The starting design was a 70-residue helical minibinder that rested its first and third helices against the target, a phage tail assembly chaperone protein (E, or 41 or 14) from Pseudomonadota. All structures and outcomes described here were computed, and none was measured.

Target sequence: MNNNDMPTIELDYPIIRGTGDKAKEIKEFTLRRPMGGDLRGQSLIDISMAKVDALAVVLPRISNPVIHEHEVKNMDAADLMDVGLTIASFFTKAKHQLQAETAAIPTV

Starting binder sequence: SDEDLRKIEEAMRELREELERADSPDAREIFADMVRYFDRAKRTEDPDDQEDLLLEAAILYIKVYKILNS

This is the structural model for those sequences.
């Protein structure tokens, strides 16, 4: 189980909002643990592989500040990978920890 | 699912091509673990267990990708 309820993504390539001299940067955001509604319509595999179309649906639903769909689609690949890895950790830690703890020979 | 298996298989093909051009023993070792998870997933009939194995493979995909593109 991940003890950090709201991990922070620090972007290598900040998101720029606005144009010209009034542009603003988003350098980081937090993610809350996704619930079933946050994941609706999306493959867990796509999310966990950092597929941009899947992250563009999920990230606006769970990020703070809200990261918008078009911003996800323009996000650097390195940052997308960090997002994907962080979200995937929500999916697997409890299940795999249980599987590792019960790695004794299964009853056939 | 068959579609999930195909997604991981395509990802493995992509990484194999990148590993041919890279001198990265660490990435090759992680990739070998990814292949082991994929092969186990192919032999797994229970869909929940198969998905868990494919999620592990997806995590390793990201780790290899990050090493090769860092």

From helix 1, the binder's Asp4, Lys7 and Ile8 gathered around target Ile45, and Lys7 formed a salt bridge with target Asp46. Helix 3 supplied a mostly hydrophobic face: Leu55 met target Leu44, Ile45 and Phe91, Ala58 met Ser48, and Ile59 met Leu85, Ala88 and Thr92. Further along, the binder's Tyr61 and Ile62 covered target Met49, while Ile62, Tyr65 and Lys66 lay against target Met81, with Lys66 also pairing with target Asp82. Each round edited the best design so far, called the template.

## Round 1

K7H + A58H + Y61V scored far below the template, the starting design. The binder's His7 lost lysine's salt bridge to target Asp46, and Val61 gave up tyrosine's contact with target Met49. The bulky His58 lay against target Ile45 and Met49 instead of Ser48. Any of these changes could have contributed.

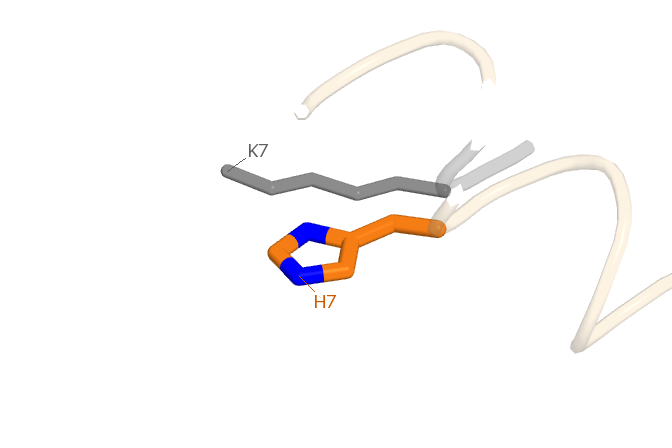
K7H, with the old binder overlaid on the new pose, the old side chain gray and the new one orange; target residues, blue in close-ups, are too distant to appear. Throughout, dashed lines are the polar contacts of just the one model drawn; the text follows the consensus of the predictions, so the two can differ.

## Round 2

L54V scored below the template. Valine packed against target Ile45, which leucine had only grazed, but the binder's Lys7 and Ile8 lost that residue and Ala58 left target Ser48. The β-branched side chain may have disturbed how the surrounding residues sat.

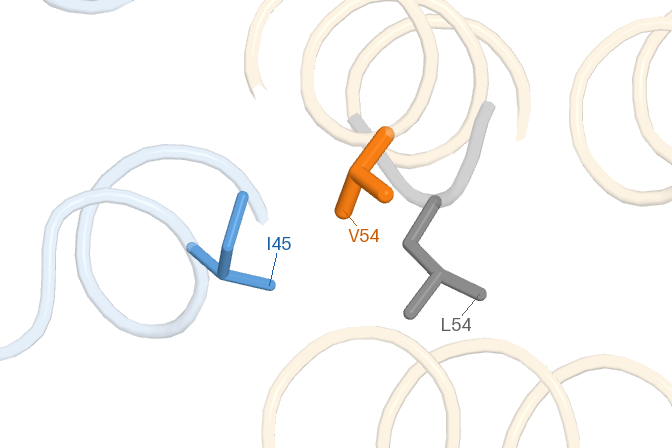
L54V beside target Ile45.

## Round 3

Y65G scored above the template and replaced it. Removing the ring left little contact with target Met81 at this position. Elsewhere, the binder's Arg40 gained a hydrogen bond to the backbone of target His96, Asp49 packed against that histidine, and Leu55 reached target Ala88 while leaving Ile45. A slight resettling may explain the gain, which the local contacts did not.

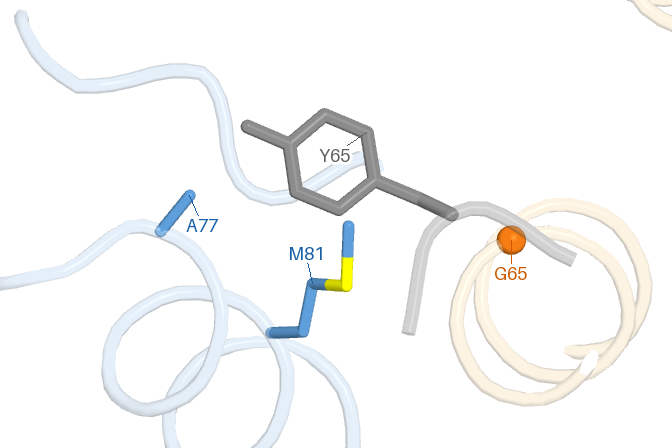
Y65G with target Ala77 and Met81.

## Round 4

With A58I, the design fell far below the template. Isoleucine touched target Ile45, Ser48 and Met49, where alanine had met only Ser48. However, the pose shifted, breaking the salt bridges from binder Arg40 to target Glu101 and from binder Asp49 to target Lys95. The site probably lacked room for the larger side chain.

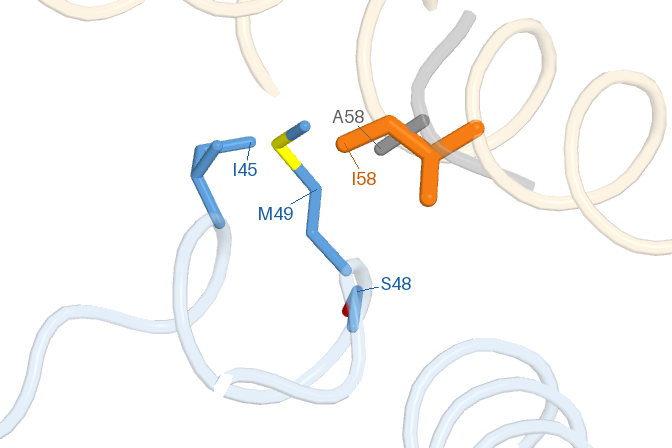
A58I among target Ile45, Ser48 and Met49.

## Round 5

I8V + I59K + G65W scored above the template, and all three edits were carried forward. The binder's Trp65 spread over target Ala77, Ala78 and Met81, a nonpolar patch suited to a broad ring. Lys59 kept isoleucine's packing on target Leu85 and Ala88, presumably through its aliphatic stem, and added a hydrogen bond to Thr92. Val8, like isoleucine, only skimmed target Ile45 and Met49. No single edit could be credited.

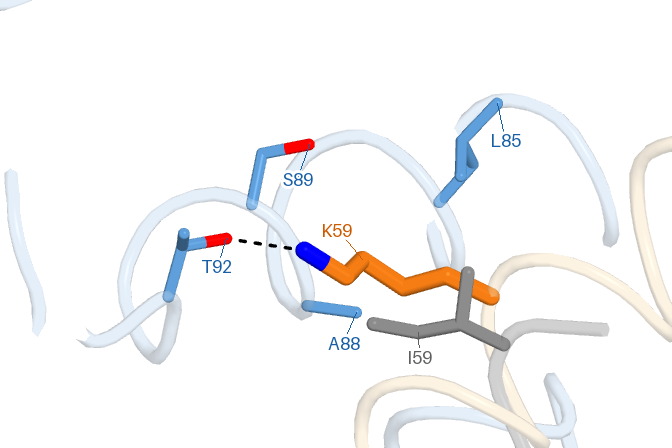
I59K with target Leu85, Ala88, Ser89 and Thr92.

## Round 6

D33F scored level with the template and was not kept. Aspartate had made no stable contact from helix 2, whereas phenylalanine lay against target Gln99 and Ile105. Extra packing on this stretch near the target's C-terminus apparently added little.

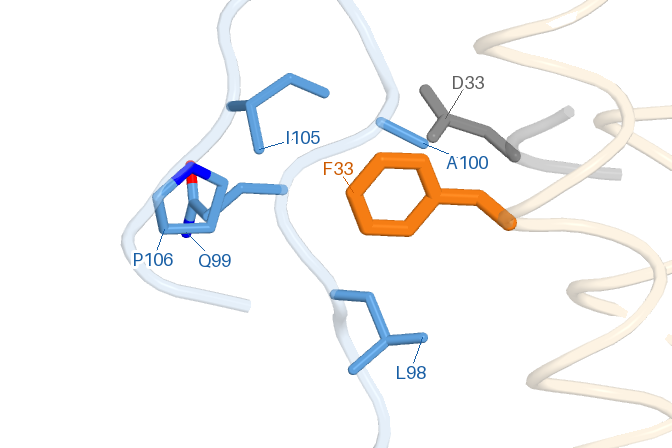
D33F near target Leu98, Gln99, Ala100, Ile105 and Pro106.

## Round 7

R16K made no appreciable difference, so the template stayed. Neither side chain engaged the target from this helix 1 position, and the charge was conserved. The binder's Asp33 and Tyr37 picked up contacts along target His96 to Leu98, without evident benefit.

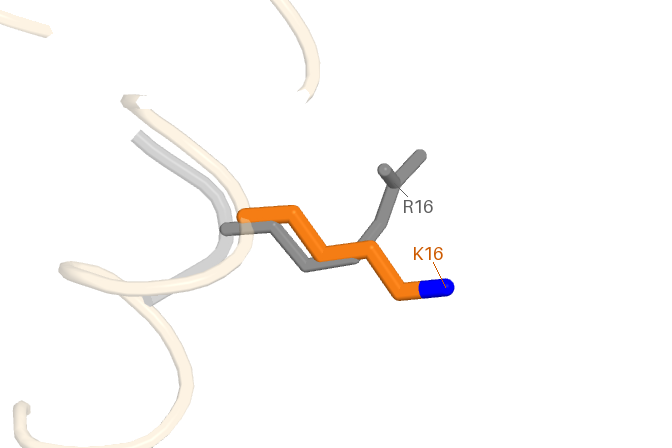
R16K, with no target residue near enough to be drawn.

## Round 8

R43A also scored on a par with the template, which was retained. Neither arginine nor alanine at this helix 2 position held a lasting contact with the target, so the long, charged side chain seemed dispensable.

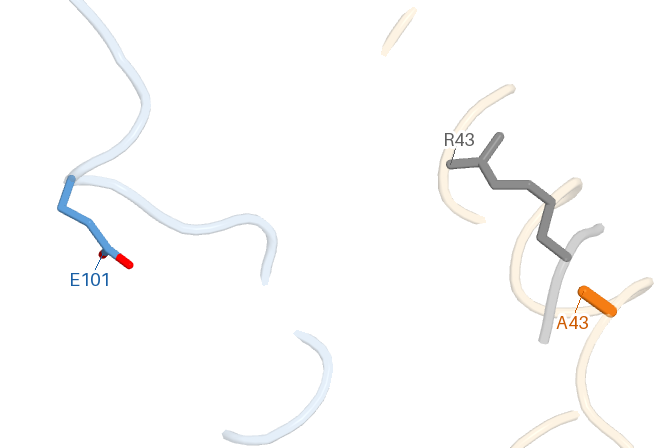
R43A and target Glu101.

## Round 9

R36Y + K59Q + Y61V landed far below the template. The binder's Gln59 preserved lysine's packing and its hydrogen bond to target Thr92. Tyr36 made no stable contact, where arginine had just brushed target Glu101. Val61 again failed to reach target Met49, and binder Ala58 lost target Ser48. Removing the Tyr61 ring was a plausible cause, shared with round 1, but was never tested alone.

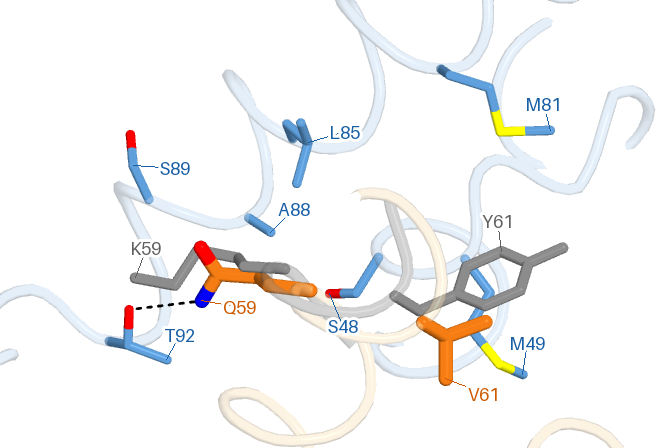
K59Q + Y61V with target Ser48, Met49, Met81, Leu85, Ala88, Ser89 and Thr92.

## Round 10

L53R roughly tied with the template and was set aside. Leucine had been marginally in touch with target His96, and arginine made no persistent contact. The salt bridges from binder Asp49 and Asp52 to target Lys95 and Lys93, respectively, disappeared, suggesting that neither was essential.

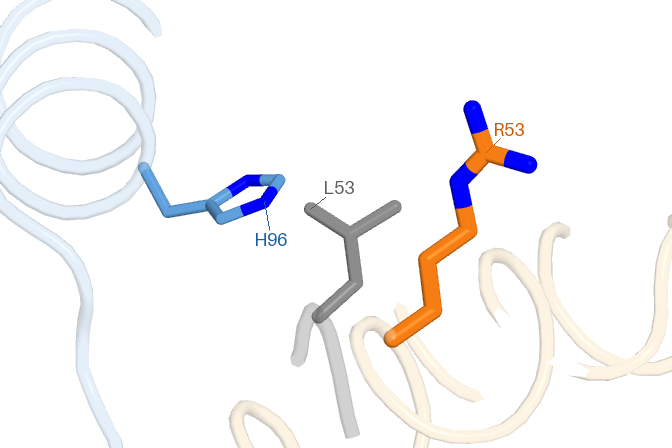
L53R near target His96.

## Round 11

D26E + E51L + K59I scored about the same as the template, which remained in place. The binder's Ile59 still packed against target Leu85 and Ala88 but could not hydrogen-bond to Thr92. Leu51 settled on target Ile45, which glutamate had scarcely reached, and position 26 stayed clear of the target. The hydrogen bond was either of little value or offset by the new packing.

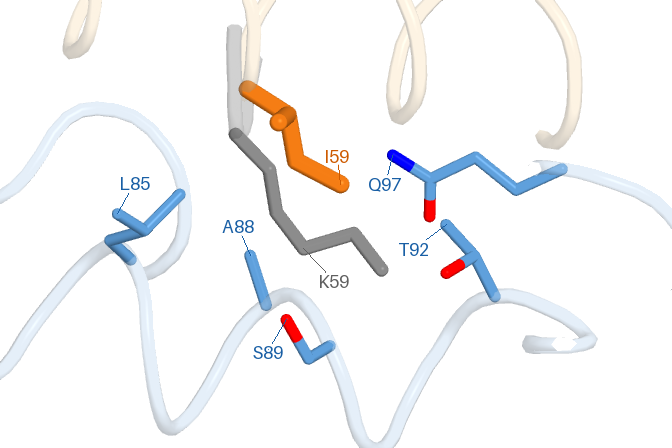
K59I with target Leu85, Ala88, Ser89, Thr92 and Gln97.

## Round 12

D4Y dropped the design far below the template. Tyrosine packed against target Ile45 just as aspartate had, so the contacts did not explain the loss. The ring's bulk or the missing negative charge near the start of helix 1 may have mattered.

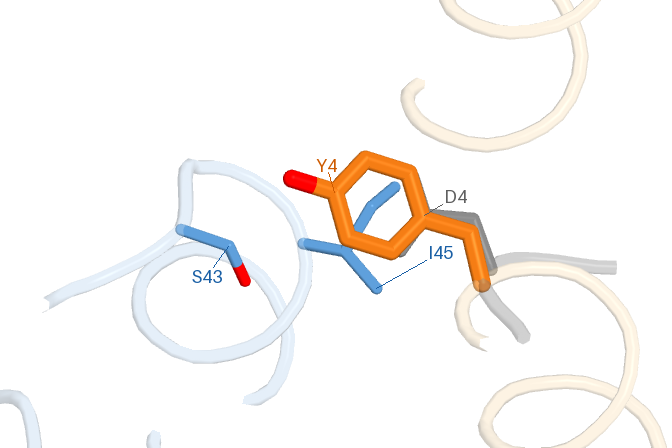
D4Y beside target Ser43 and Ile45.

## Round 13

A58V scored below the template. Valine kept alanine's contacts with target Ser48 and Met49, but binder Ile62 came away from target Met49 and Gly84, and binder Lys7 from target Ile45. Together with the larger loss for isoleucine, this suggested that added bulk here hindered the close approach of neighbouring residues.

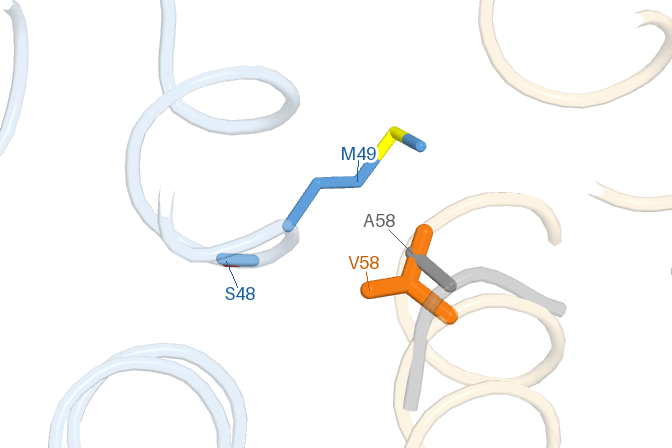
A58V against target Ser48 and Met49.

## Round 14

For R43L, the outcome was essentially unchanged, and the template was kept. Leucine, like arginine and alanine, found no regular partner on the target. This binder position appeared to tolerate charged, small and hydrophobic side chains alike.

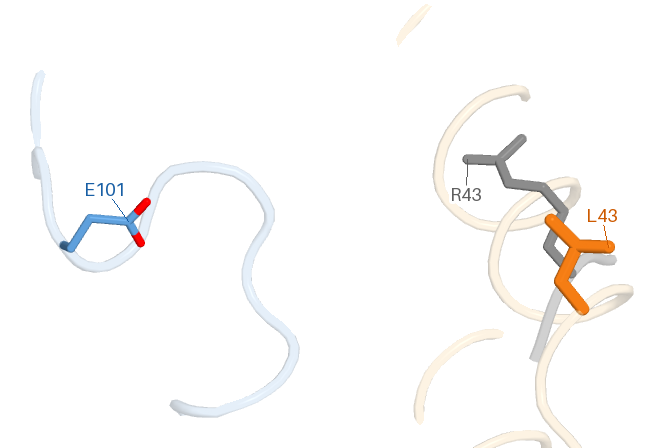
R43L and target Glu101.

## Round 15

E51Q + L54R + K59R scored far below the template. No reliable binding pose emerged, so the new contacts could not be read. In the template, the binder's Glu51 and Leu54 had bordered target Ile45, and Lys59 had lain across target Leu85 and Ala88. Placing arginine beside these hydrophobic surfaces may have been costly, although the edits could not be separated.

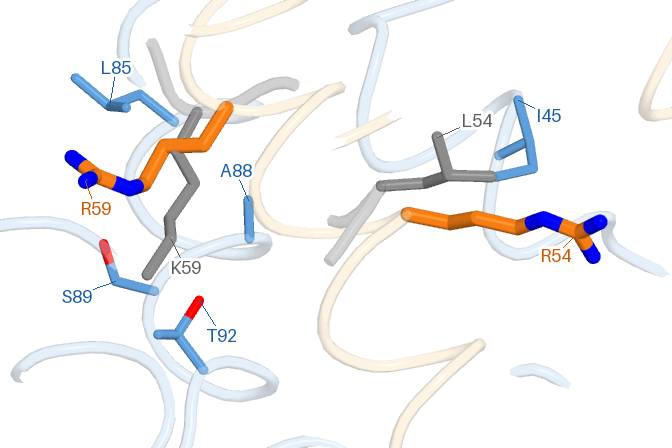
K59R + L54R with target Ile45, Leu85, Ala88, Ser89 and Thr92.

## Round 16

R40N scored neither clearly above nor below the template and was not adopted. Arginine had only grazed target Gln99, and asparagine rested on target Thr107 instead. Exchanging one peripheral contact from helix 2 for another seemed to matter little.

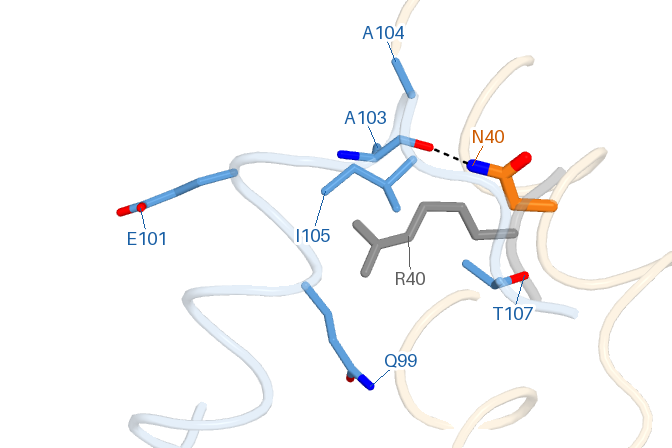
R40N near target Gln99, Glu101, Ala103, Ala104, Ile105 and Thr107.

## The resulting design and the target's preferences

The best design was the round 5 template, which differed from the start by I8V + I59K + Y65W. It scored far above the starting design, and its interface was predicted with confidence.

Final binder sequence: SDEDLRKVEEAMRELREELERADSPDAREIFADMVRYFDRAKRTEDPDDQEDLLLEAAKLYIKVWKILNS

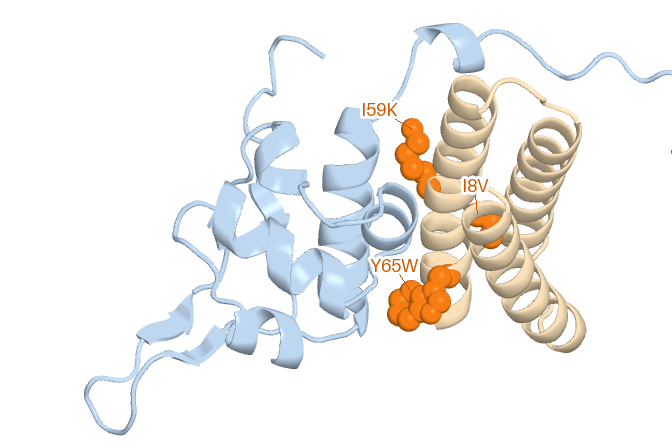
The final complex, with the target pale blue, the binder pale orange and the side chains that differ from the start as orange spheres.

The predictions favored a binder whose third helix laid a closely fitting nonpolar face on the target. Leu55 covered target Leu44, Ile45 and Phe91, and Ile62 covered target Met49, Met81, Gly84 and Leu85, although neither was varied. Position 58 needed to stay small against target Ser48 and Met49, with alanine preferred to valine or isoleucine. Keeping an aromatic ring at position 61 over target Met49 looked advisable, on evidence from combined edits only. Position 59 suited a side chain able to pack on target Leu85 and Ala88, with lysine and isoleucine both appearing in comparable designs. At position 65, glycine outscored tyrosine, yet the best design placed tryptophan over target Ala77, Ala78 and Met81, so size alone did not seem to decide the outcome.

Around this core, the favored design kept Asp4 and Leu54 near target Ile45 and paired Lys7 and Lys66 with target Asp46 and Asp82. The predictions argued against bulk at position 58, tyrosine at 4, valine at 54 and, less certainly, valine at 61 or arginines along the hydrophobic face. Single edits at binder positions 16, 33, 40, 43 and 53 offered no predicted gain, even when they added contacts.